The surface this antibody Fv covers is largely helical, a patch that mixes tyrosines and aliphatic side chains with acidic residues and arginines. It belongs to a thiamine-binding protein domain-containing protein from Alloscardovia.

Target sequence: MNNCSIAIQVLPMKVSDYIPDIDRVIYYLQDRFPDAQVTPFETVIEGEYDECMDALRQCALIASEHGSDDIIVNAKIAYGQILTSEEKTSKFMK

Starting binder: VH: DVQLVESGGGLVQPGGSLRLSCTVSGITLSDYHMTWVRQAPGKGLEYIGYIYTSGTTYYADSVKGRFTISKDTSKNTVYLQMNSLRAEDTAVYYCARILYYPGGFDLWGQGTLVTVSS VL: DIQMTQSPSTLSASVGDRVTITCQSSQNIGGSYRISWYQQKPGKAPKLLIYWGSELQSGVPSRFSGSGSGTEFTLTISSLQPDDFATYYCAGFLGRGRWTFGQGTKLEIK

Backbone model:
């Protein structure tokens, strides 16, 4: 049962070539959450709360595995009886 | 000083059960995805199953329904419960850590031998 | 459903030779970042050589390299050393915790 949605943005702060670190995080989120929505600013995942929060926890770790040591993760977390991304947007997509 | 140590292997009859343990030291188990891989004598590597940091598990078709992976983070230990064992399950069983997701298995234990024989 | 097939199954070579081992997937797996390569010597656990298709694991000599795309991936040893005689495996990540190994390539001294 999906009761959580998180919009996640990973910001490696001390490296000029941060695209590979961000790409690793996006691949991870897409592999774990096949319906993840990738945008220019953030990746939105939906699922069970504990699964979503575990994935959020992993984002900074994954981004730092190749030597980045100053990672900010911005997150917007929705919990409970939430609308899916599709339900939130479908009436505007006609 | 990072180690994975498998234990619990041995001789078991077909249809029997066995639980393997993988004790992890030098790292915090809850930070890493873990996997089990086996190798039958004289054969190649065969993926068995995978446990995410969340506890969610996935299994190879050859063992699905018979094997269960679990963990106890307070003991820094991953388990492989093997039920309904068959002669084909005879192998050295390794636990391994995933690093650089999806990455690869960068740290392996020494393996523990399971022999399924009458 | 996706199988990884290695070729050759056995390879004989001399110290100093350039060696190439191929791993072919039965379907496109979604990117070379899902490929890793392992070395295994008799009686030992496998050792990671290459991850993310082409990234060299710490402590692995630079004579090892990985490449490939689509359904075909290669491990190359640019100048074979005595320590390199072993069995080599590729592994492919198929998503959601699923992995598959190639059948292995035994590299023998000529």
């Amino acid at each position: 049962m999906n009761n959580c949605s998180i919009a996640i943005q990973v910001l490696p702060m001390k490296v000029s070539d941060y695209i590979p670190d961000i790409d690793r995080v996006i691949y991870y989120l897409q592999d774990r959450f096949p319906d993840a929505q990738v945008t220019p600013f953030e990746t939105v995942i939906e699922g069970e709360y504990d699964e979503c929060m575990d994935a959020l926890r992993q984002c900074a770790l994954i981004a730092s595995e190749h030597g980045s040591d100053d990672i900010i993760v911005n997150a917007k977390i929705a919990y409970g009886q939430i609308l899916t991304s599709e339900e939130k947007t479908s009436k505007f997509m006609k | 000083d990072v180690q994975l140590v498998e234990s619990g292997g041995g001789l078991v009859q077909p249809g029997g059960s066995l639980r393997l343990s993988c004790t992890v030291s030098g790292i915090t188990l809850s930070d890493y995805h873990m996997t089990w891989v086996r190798q039958a004598p004289g054969k190649g590597l065969e993926y068995i199953g995978y446990i995410y940091t969340s506890g969610t598990t996935y299994y190879a078709d050859s063992v699905k329904g018979r094997f269960t992976i679990s963990k106890d983070t307070s003991k820094n230990t991953v388990y492989l419960q093997m039920n309904s064992l068959r002669a084909e399950d005879t192998a050295v069983y390794y636990c391994a850590r995933i690093l650089y997701y999806p990455g690869g298995f960068d740290l392996w234990g020494q393996g523990t031998l399971v022999t399924v024989s009458s | 459903d996706i199988q990884m097939t290695q070729s050759p199954s056995t390879l004989s070579a001399s110290v100093g030779d350039r060696v190439t081992i191929t791993c072919q997937s039965s379907q496109n797996i979604g990117g070379s970042y899902r490929i890793s390569w392992y070395q295994q010597k008799p009686g030992k656990a496998p050792k990671l050589l290459i991850y993310w298709g082409s990234e060299l694991q710490s402590g692995v000599p630079s004579r090892f390299s990985g490449s490939g795309s689509g359904t075909e991936f290669t491990l190359t040893i640019s100048s074979l050393q005595p320590d390199d005689f072993a069995t080599y495996y590729c592994a492919g990540f198929l998503g959601r915790g699923r992995w598959t190994f190639g059948q292995g390539t035994k590299l023998e001294i000529k």

Residues are numbered sequentially along each chain, not by an antibody convention. Each variant is built on the incumbent, the best design so far, and its changes are carried forward only if it displaces that design. All structures and binding effects here are computed and await experimental testing.

## Variant 1: heavy-chain 101

Methionine goes in place of heavy-chain Tyr101, which lies against target Tyr28, Asp31 and Ile62. Applied to this binder, the change is predicted to be detrimental to binding. No reliable pose emerges, but a flexible thioether plausibly fills this site less well than a broad ring.

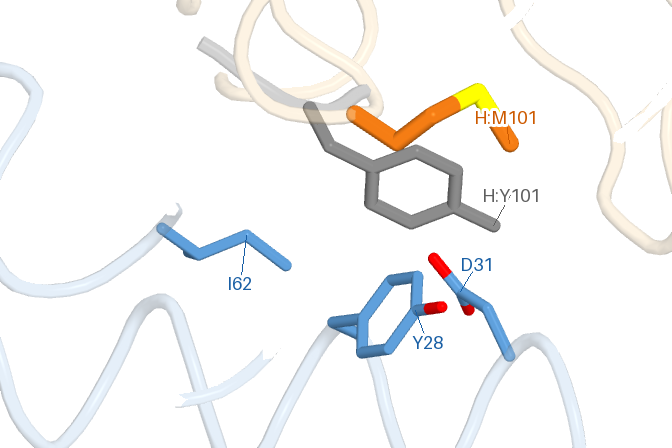
Methionine (new, orange) in place of heavy-chain Tyr101 (old, gray), overlaid on the earlier pose with target Tyr28, Asp31 and Ile62 (blue). These views use one predicted model apiece and draw its polar contacts as dashes; the text follows the consensus of the predictions, so the two can differ.

## Variant 2: heavy-chain 30, 31 and 54

The heavy chain takes asparagine in place of both Ser30 and Ser54, and leucine in place of Asp31. The Ser30 backbone and Asp31 carboxylate engage target Arg57, while Ser54 hydrogen-bonds to target Arg32, Glu51 and Asp54. Where these changes are made, predicted affinity slips. The pose is uncertain; leucine cannot keep the salt bridge, but no single change can be blamed.

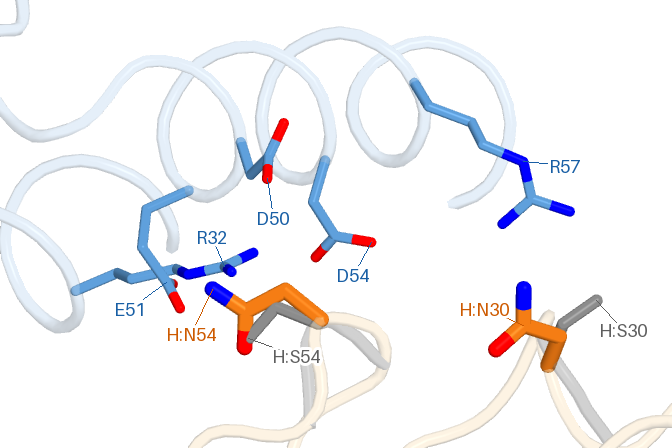
Asparagines in place of heavy-chain Ser30 and Ser54, overlaid on the earlier pose with target Arg32, Glu51, Asp54 and Arg57.

## Variant 3: heavy-chain 52

Tryptophan goes in place of heavy-chain Tyr52, which rests on target Arg32. The variant is predicted to bind far more tightly than the incumbent, and succeeds it. The indole keeps Arg32 and reaches target Tyr28, suggesting that the larger ring covers more of this surface. Heavy-chain His33 also settles against Tyr28, and heavy-chain Asp31 against target Leu61.

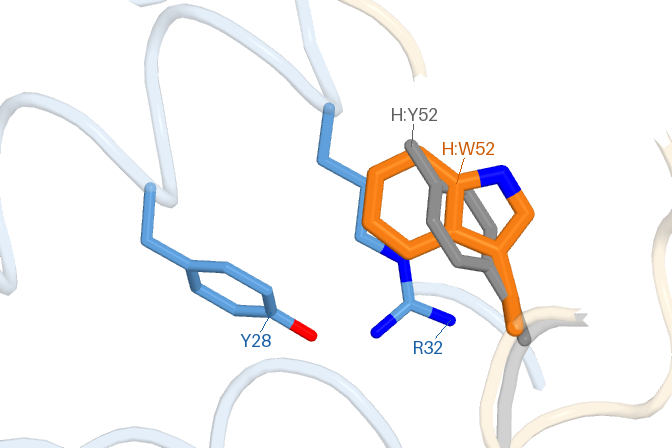
Tryptophan in place of heavy-chain Tyr52, with target Tyr28 and Arg32.

## Variant 4: heavy-chain 31, light-chain 30 and 99

Asparagine goes in place of heavy-chain Asp31, which salt-bridges target Arg57 and contacts Gln58 and Leu61. The light chain takes glutamate in place of Gly30 and phenylalanine in place of Trp99, neither a steady contact. Relative to the incumbent, the set is expected to be detrimental. Asn31 retains only a hydrogen bond to Arg57, and heavy-chain Tyr100 leaves target His66. The lost charge pairing may contribute.

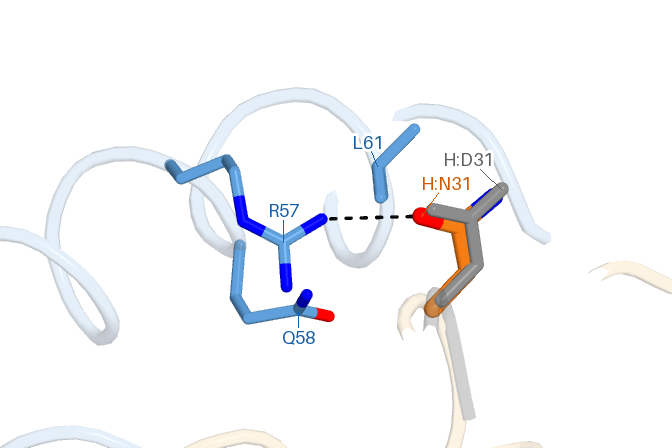
Asparagine in place of heavy-chain Asp31, with target Arg57, Gln58 and Leu61.

## Variant 5: heavy-chain 54

Aspartate goes in place of heavy-chain Ser54, the CDR-H2 partner of target Arg32, Glu51 and Asp54. The variant's modelled grip loosens sharply. No dependable structure is available, though a carboxylate beside two target acids may be repelled in this background.

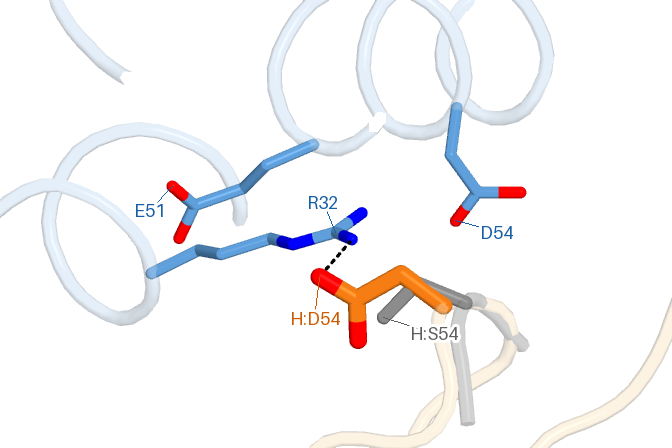
Aspartate in place of heavy-chain Ser54, with target Arg32, Glu51 and Asp54.

## Variant 6: heavy-chain 54, 100 and 101

The heavy chain takes threonine in place of Ser54, lysine in place of Tyr100 and arginine in place of Tyr101. Ser54 holds the polar cluster just described, Tyr100 meets target Glu65 and His66, and Tyr101 meets target Tyr28, Asp31 and Ile62. Together, the changes are predicted to be highly detrimental. The binder cannot be placed with confidence; trading two CDR-H3 rings for flexible cations probably sacrifices packing.

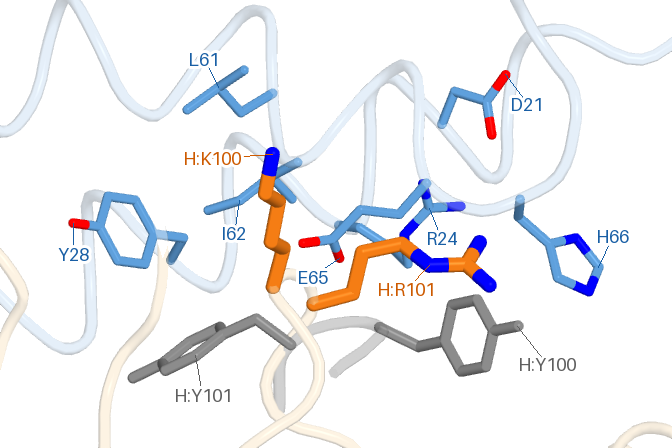
Lysine and arginine in place of heavy-chain Tyr100 and Tyr101, overlaid on the earlier pose with target Tyr28, Ile62, Glu65 and His66.

## Variant 7: heavy-chain 99 and 100, light-chain 33

Valine goes in place of heavy-chain Leu99 and glycine in place of Tyr100; both originals lean on target Glu65, and Tyr100 also on His66. Valine also replaces light-chain Tyr33, which touches target Tyr27. With these changes, computed affinity slips. Gly100 keeps the backbone hydrogen bond to Glu65 and Val33 still meets Tyr27, but Val99 only grazes Glu65. The smaller side chains presumably bury less surface.

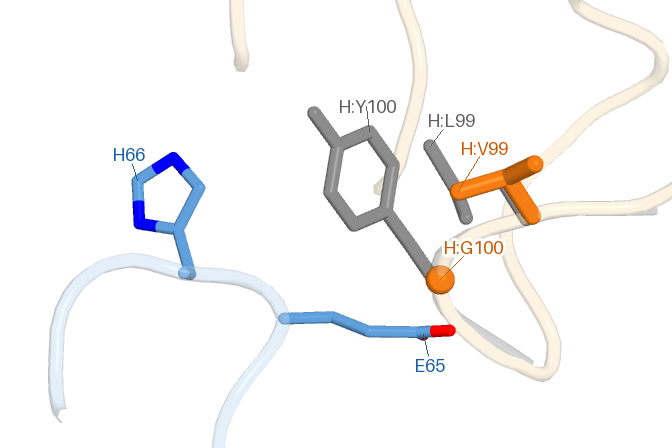
Valine and glycine in place of heavy-chain Leu99 and Tyr100, with target Glu65 and His66.

## Variant 8: heavy-chain 100, light-chain 33 and 34

Arginine goes in place of heavy-chain Tyr100, beside target Glu65 and His66. The light chain takes tryptophan in place of Tyr33, on target Tyr27, and isoleucine in place of Arg34, which salt-bridges target Asp31. The modelled complex is less tight than the incumbent's. Trp33 adds target Arg24, but Ile34 makes no lasting contact, and Arg100 loses His66 and the backbone bond to Glu65. With contacts also shifting elsewhere, the losses apparently outweigh the gains.

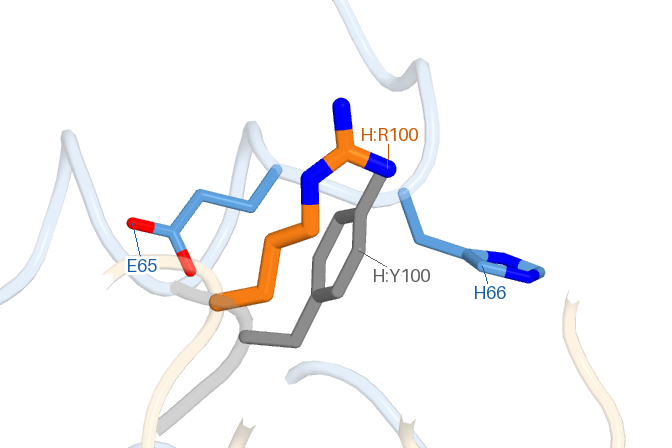
Arginine in place of heavy-chain Tyr100, with target Glu65 and His66.

## Variant 9: heavy-chain 31

Asparagine in place of heavy-chain Asp31, the salt-bridge partner of target Arg57, now appears alone. Relative to the incumbent, it is expected to be detrimental. The amide hydrogen-bonds to Arg57 and stays on target Leu61, but the ion pair is gone, as is that between light-chain Arg34 and target Asp31. Weaker electrostatic attraction is a likely cause in this background.

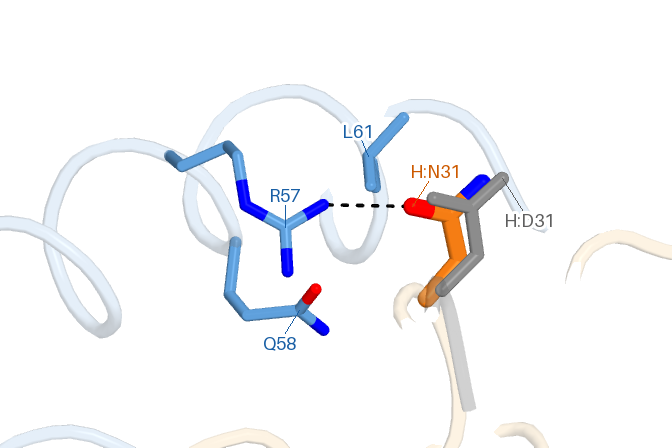
Asparagine in place of heavy-chain Asp31, with target Arg57, Gln58 and Leu61.

## Variant 10: heavy-chain 33

Glutamine goes in place of heavy-chain His33, which touches and hydrogen-bonds to target Tyr28. The predicted grip neither tightens nor loosens appreciably. Gln33 merely brushes target Tyr28 and Gln58, while heavy-chain Tyr101 gains a backbone bond to target Glu65. The histidine's contacts seem either minor or compensated.

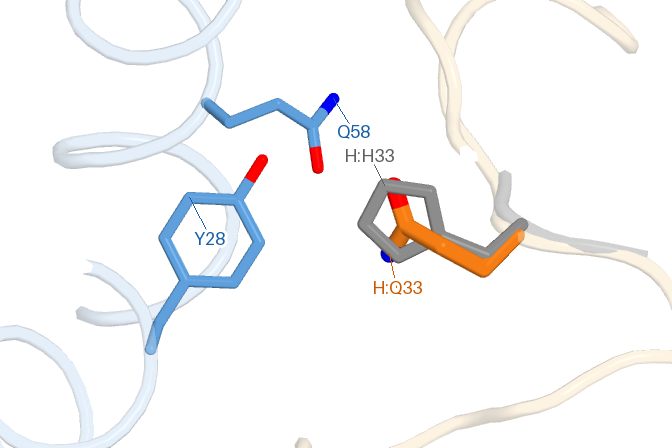
Glutamine in place of heavy-chain His33, with target Tyr28 and Gln58.

## Variant 11: heavy-chain 54

Proline goes in place of heavy-chain Ser54, which bonds to target Arg32 and Glu51 and, through backbone, to Asp54. Applied to this binder, it is predicted to be strongly detrimental. Pro54 holds no persistent contact, and neighbouring Thr53 loses target Asp54 and Gln58. Lacking both a hydroxyl and an amide hydrogen, rigid proline probably dismantles the loop's bonding network.

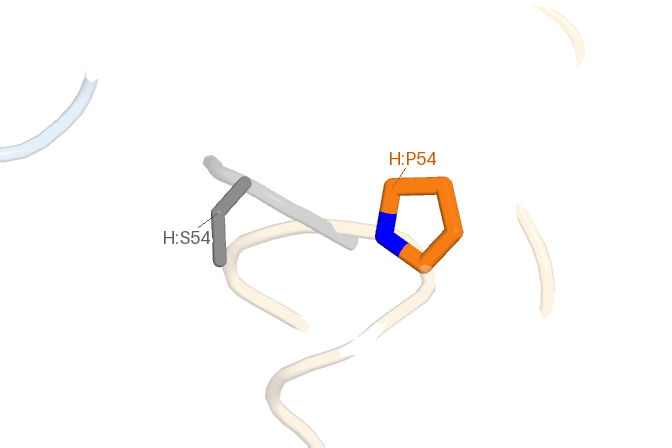
Proline in place of heavy-chain Ser54, with the old binder overlaid on the new pose.

## Variant 12: heavy-chain 101

Glutamate goes in place of heavy-chain Tyr101, which lies on target Tyr28 and Ile62 and hydrogen-bonds to target Asp31. Where this change is made, computed affinity falls steeply. The geometry is unresolved, but removing the ring and bringing negative charge towards Asp31 could both be costly.

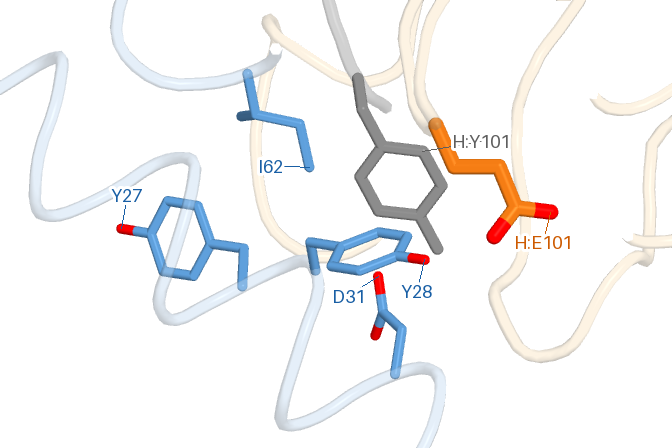
Glutamate in place of heavy-chain Tyr101, with target Tyr27, Tyr28, Asp31 and Ile62.

## Variant 13: heavy-chain 54, light-chain 33 and 93

Aspartate goes in place of heavy-chain Ser54, among target Arg32, Glu51 and Asp54. The light chain takes phenylalanine in place of Tyr33, on target Tyr27, and tyrosine in place of Phe93, on target Asp31. The variant is predicted to bind more tightly than the incumbent, and all three changes are carried forward.

The new aspartate salt-bridges Arg32, although it sits close to both target acids. Phe33 keeps Tyr27, while Tyr93 reaches Tyr27 and hydrogen-bonds to Asp31. Since aspartate alone is strongly disfavoured in variant 5, the light-chain changes may offset its cost or help it seat differently; neither is isolated.

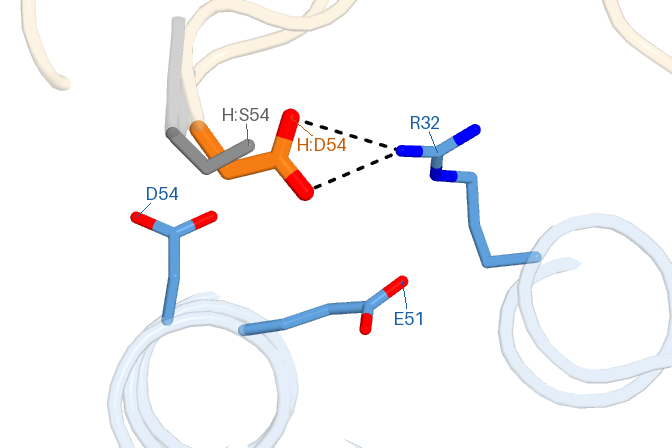
Aspartate in place of heavy-chain Ser54, with target Arg32, Glu51 and Asp54.

## Variant 14: heavy-chain 31, 33 and 57

The heavy chain takes asparagine in place of Asp31, glutamine in place of His33 and alanine in place of Thr57. Asp31 pairs with target Arg57, His33 now engages target Gln58, and Thr57 has no steady partner. Relative to the incumbent, the set is expected to be roughly neutral. Asn31 hydrogen-bonds to Arg57 and Gln33 to Gln58, so the amides may preserve enough of the polar network.

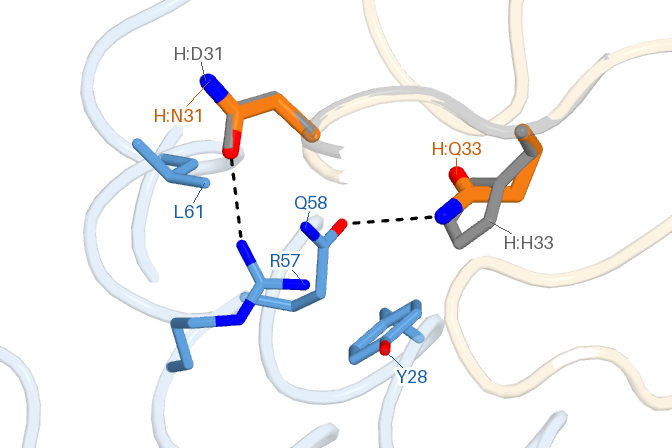
Asparagine and glutamine in place of heavy-chain Asp31 and His33, with target Tyr28, Arg57, Gln58 and Leu61.

## Variant 15: heavy-chain 101, light-chain 33 and 96

Methionine goes in place of heavy-chain Tyr101, which spans target Tyr27, Tyr28, Asp31 and Ile62. The light chain takes tyrosine in place of Phe33, on target Tyr27, and lysine in place of Arg96, on target Asp31 and Pro34. The modelled grip loosens greatly. No trustworthy pose results; variant 1 makes methionine a suspect, without clearing the other changes.

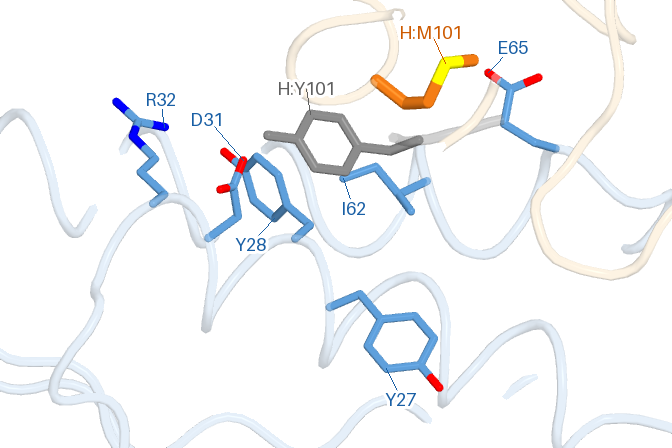
Methionine in place of heavy-chain Tyr101, with target Tyr27, Tyr28, Asp31 and Ile62.

## Variant 16: heavy-chain 31, light-chain 31 and 34

Asparagine goes in place of heavy-chain Asp31, which contacts target Arg57, Gln58 and Leu61. The light chain takes aspartate in place of Gly31, without a steady partner, and isoleucine in place of Arg34, now bonded to target Tyr27. Applied to this binder, the set is predicted to be beneficial, and the variant becomes the incumbent.

Asn31 keeps its partners, with a hydrogen bond replacing the salt bridge. In the light chain, Asp31 makes no stable contact and Ile34 scarcely reaches Tyr27, but Phe33 gains target Arg24 and Trp52 gains target His66. The benefit may be indirect, as the changed residues' own contacts do not explain it.

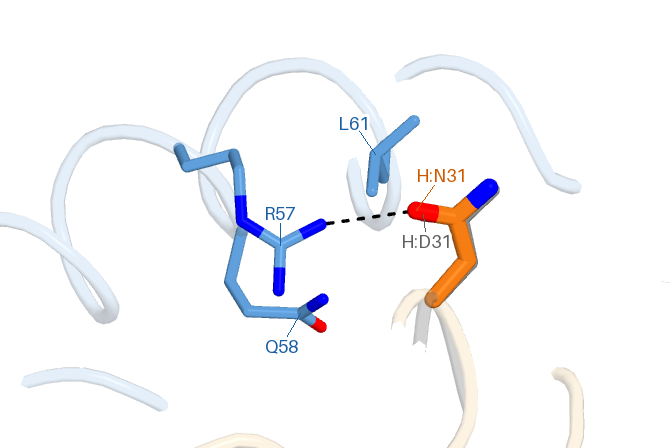
Asparagine in place of heavy-chain Asp31, with target Arg57, Gln58 and Leu61.

## Variant 17: heavy-chain 100 and 101, light-chain 96

The heavy chain takes methionine in place of Tyr100, on target Glu65, and phenylalanine in place of Tyr101, which lies on the target's tyrosines and hydrogen-bonds to its Asp31. Isoleucine replaces light-chain Arg96, on target Asp31 and Pro34. With these changes, predicted affinity drops sharply. The pose is unreliable, and the missing Tyr101 hydroxyl is only one possible cause.

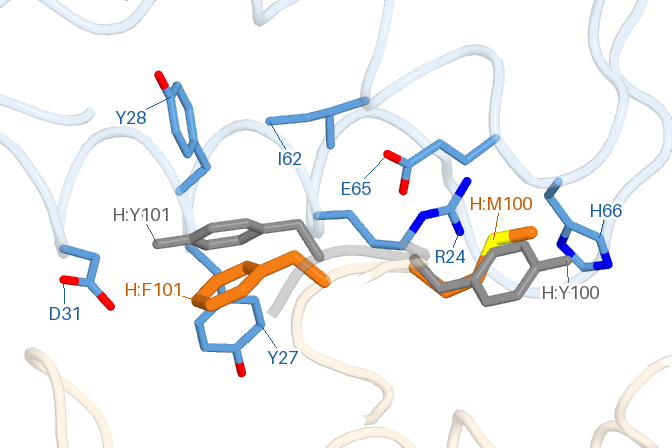
Methionine and phenylalanine in place of heavy-chain Tyr100 and Tyr101, with target Tyr27, Tyr28, Asp31 and Glu65.

## Variant 18: heavy-chain 33 and 57, light-chain 30

Glutamine goes in place of heavy-chain His33, which engages target Gln58. Alanine replaces heavy-chain Thr57 and glutamate replaces light-chain Gly30, neither a regular contact. The computed complex is about as tight as that of the incumbent, which stays. Gln33 maintains the hydrogen bond and the other two remain unengaged, which may explain the tolerance, although light-chain Phe33 loses target Arg24.

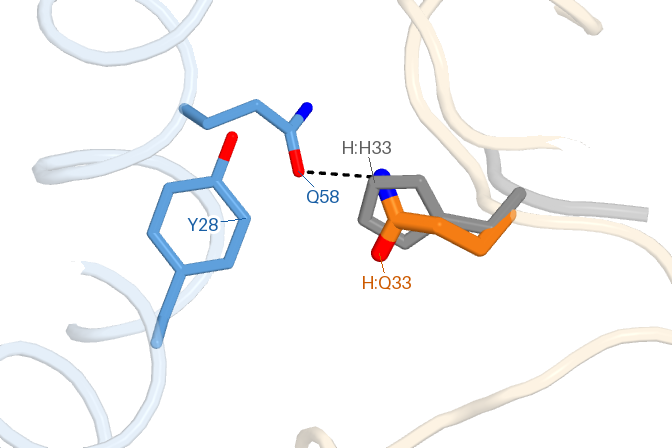
Glutamine in place of heavy-chain His33, with target Tyr28 and Gln58.

## The resulting interface

The best design is variant 16, predicted to bind far better than the starting binder, with a moderately confident interface. It carries heavy-chain Asn31, Trp52 and Asp54, and light-chain Asp31, Phe33, Ile34 and Tyr93.

Final binder: VH: DVQLVESGGGLVQPGGSLRLSCTVSGITLSNYHMTWVRQAPGKGLEYIGYIWTDGTTYYADSVKGRFTISKDTSKNTVYLQMNSLRAEDTAVYYCARILYYPGGFDLWGQGTLVTVSS VL: DIQMTQSPSTLSASVGDRVTITCQSSQNIGDSFIISWYQQKPGKAPKLLIYWGSELQSGVPSRFSGSGSGTEFTLTISSLQPDDFATYYCAGYLGRGRWTFGQGTKLEIK

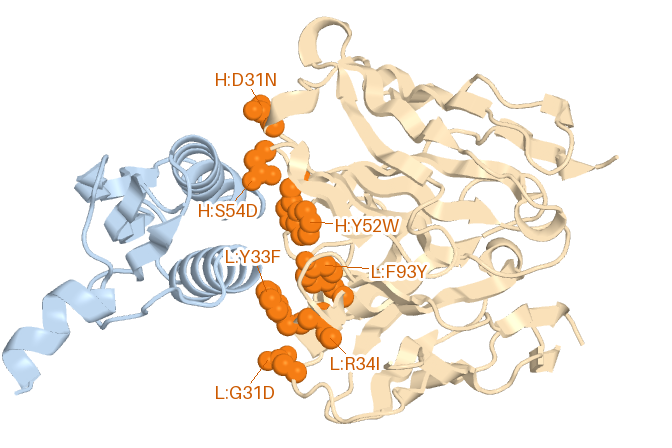
The final complex, with the target pale blue, the binder pale orange and side chains that differ from the start as orange spheres.

The predictions favor aromatic packing bordered by hydrogen bonds. The clearest preferences are tryptophan at heavy-chain 52, against target Arg32, and tyrosine at heavy-chain 101, lying on target Tyr27, Tyr28 and Ile62 and bonding to Asp31. Combined changes give weaker support to heavy-chain Leu99 and Tyr100 over target Glu65, and to light-chain Phe33 and Tyr93 around target Tyr27.

At the polar edge, heavy-chain 31 is best kept as a partner for target Arg57, and heavy-chain 54 as a small polar partner for target Arg32. Single changes favor aspartate and serine respectively; asparagine at 31 and aspartate at 54 appear in improved designs only alongside light-chain changes. Heavy-chain 33 accepts histidine or glutamine. The predictions disfavor proline at heavy-chain 54 and small, flexible or charged replacements for the CDR-H3 tyrosines, and they caution against assuming that a change behaves in combination as it does alone.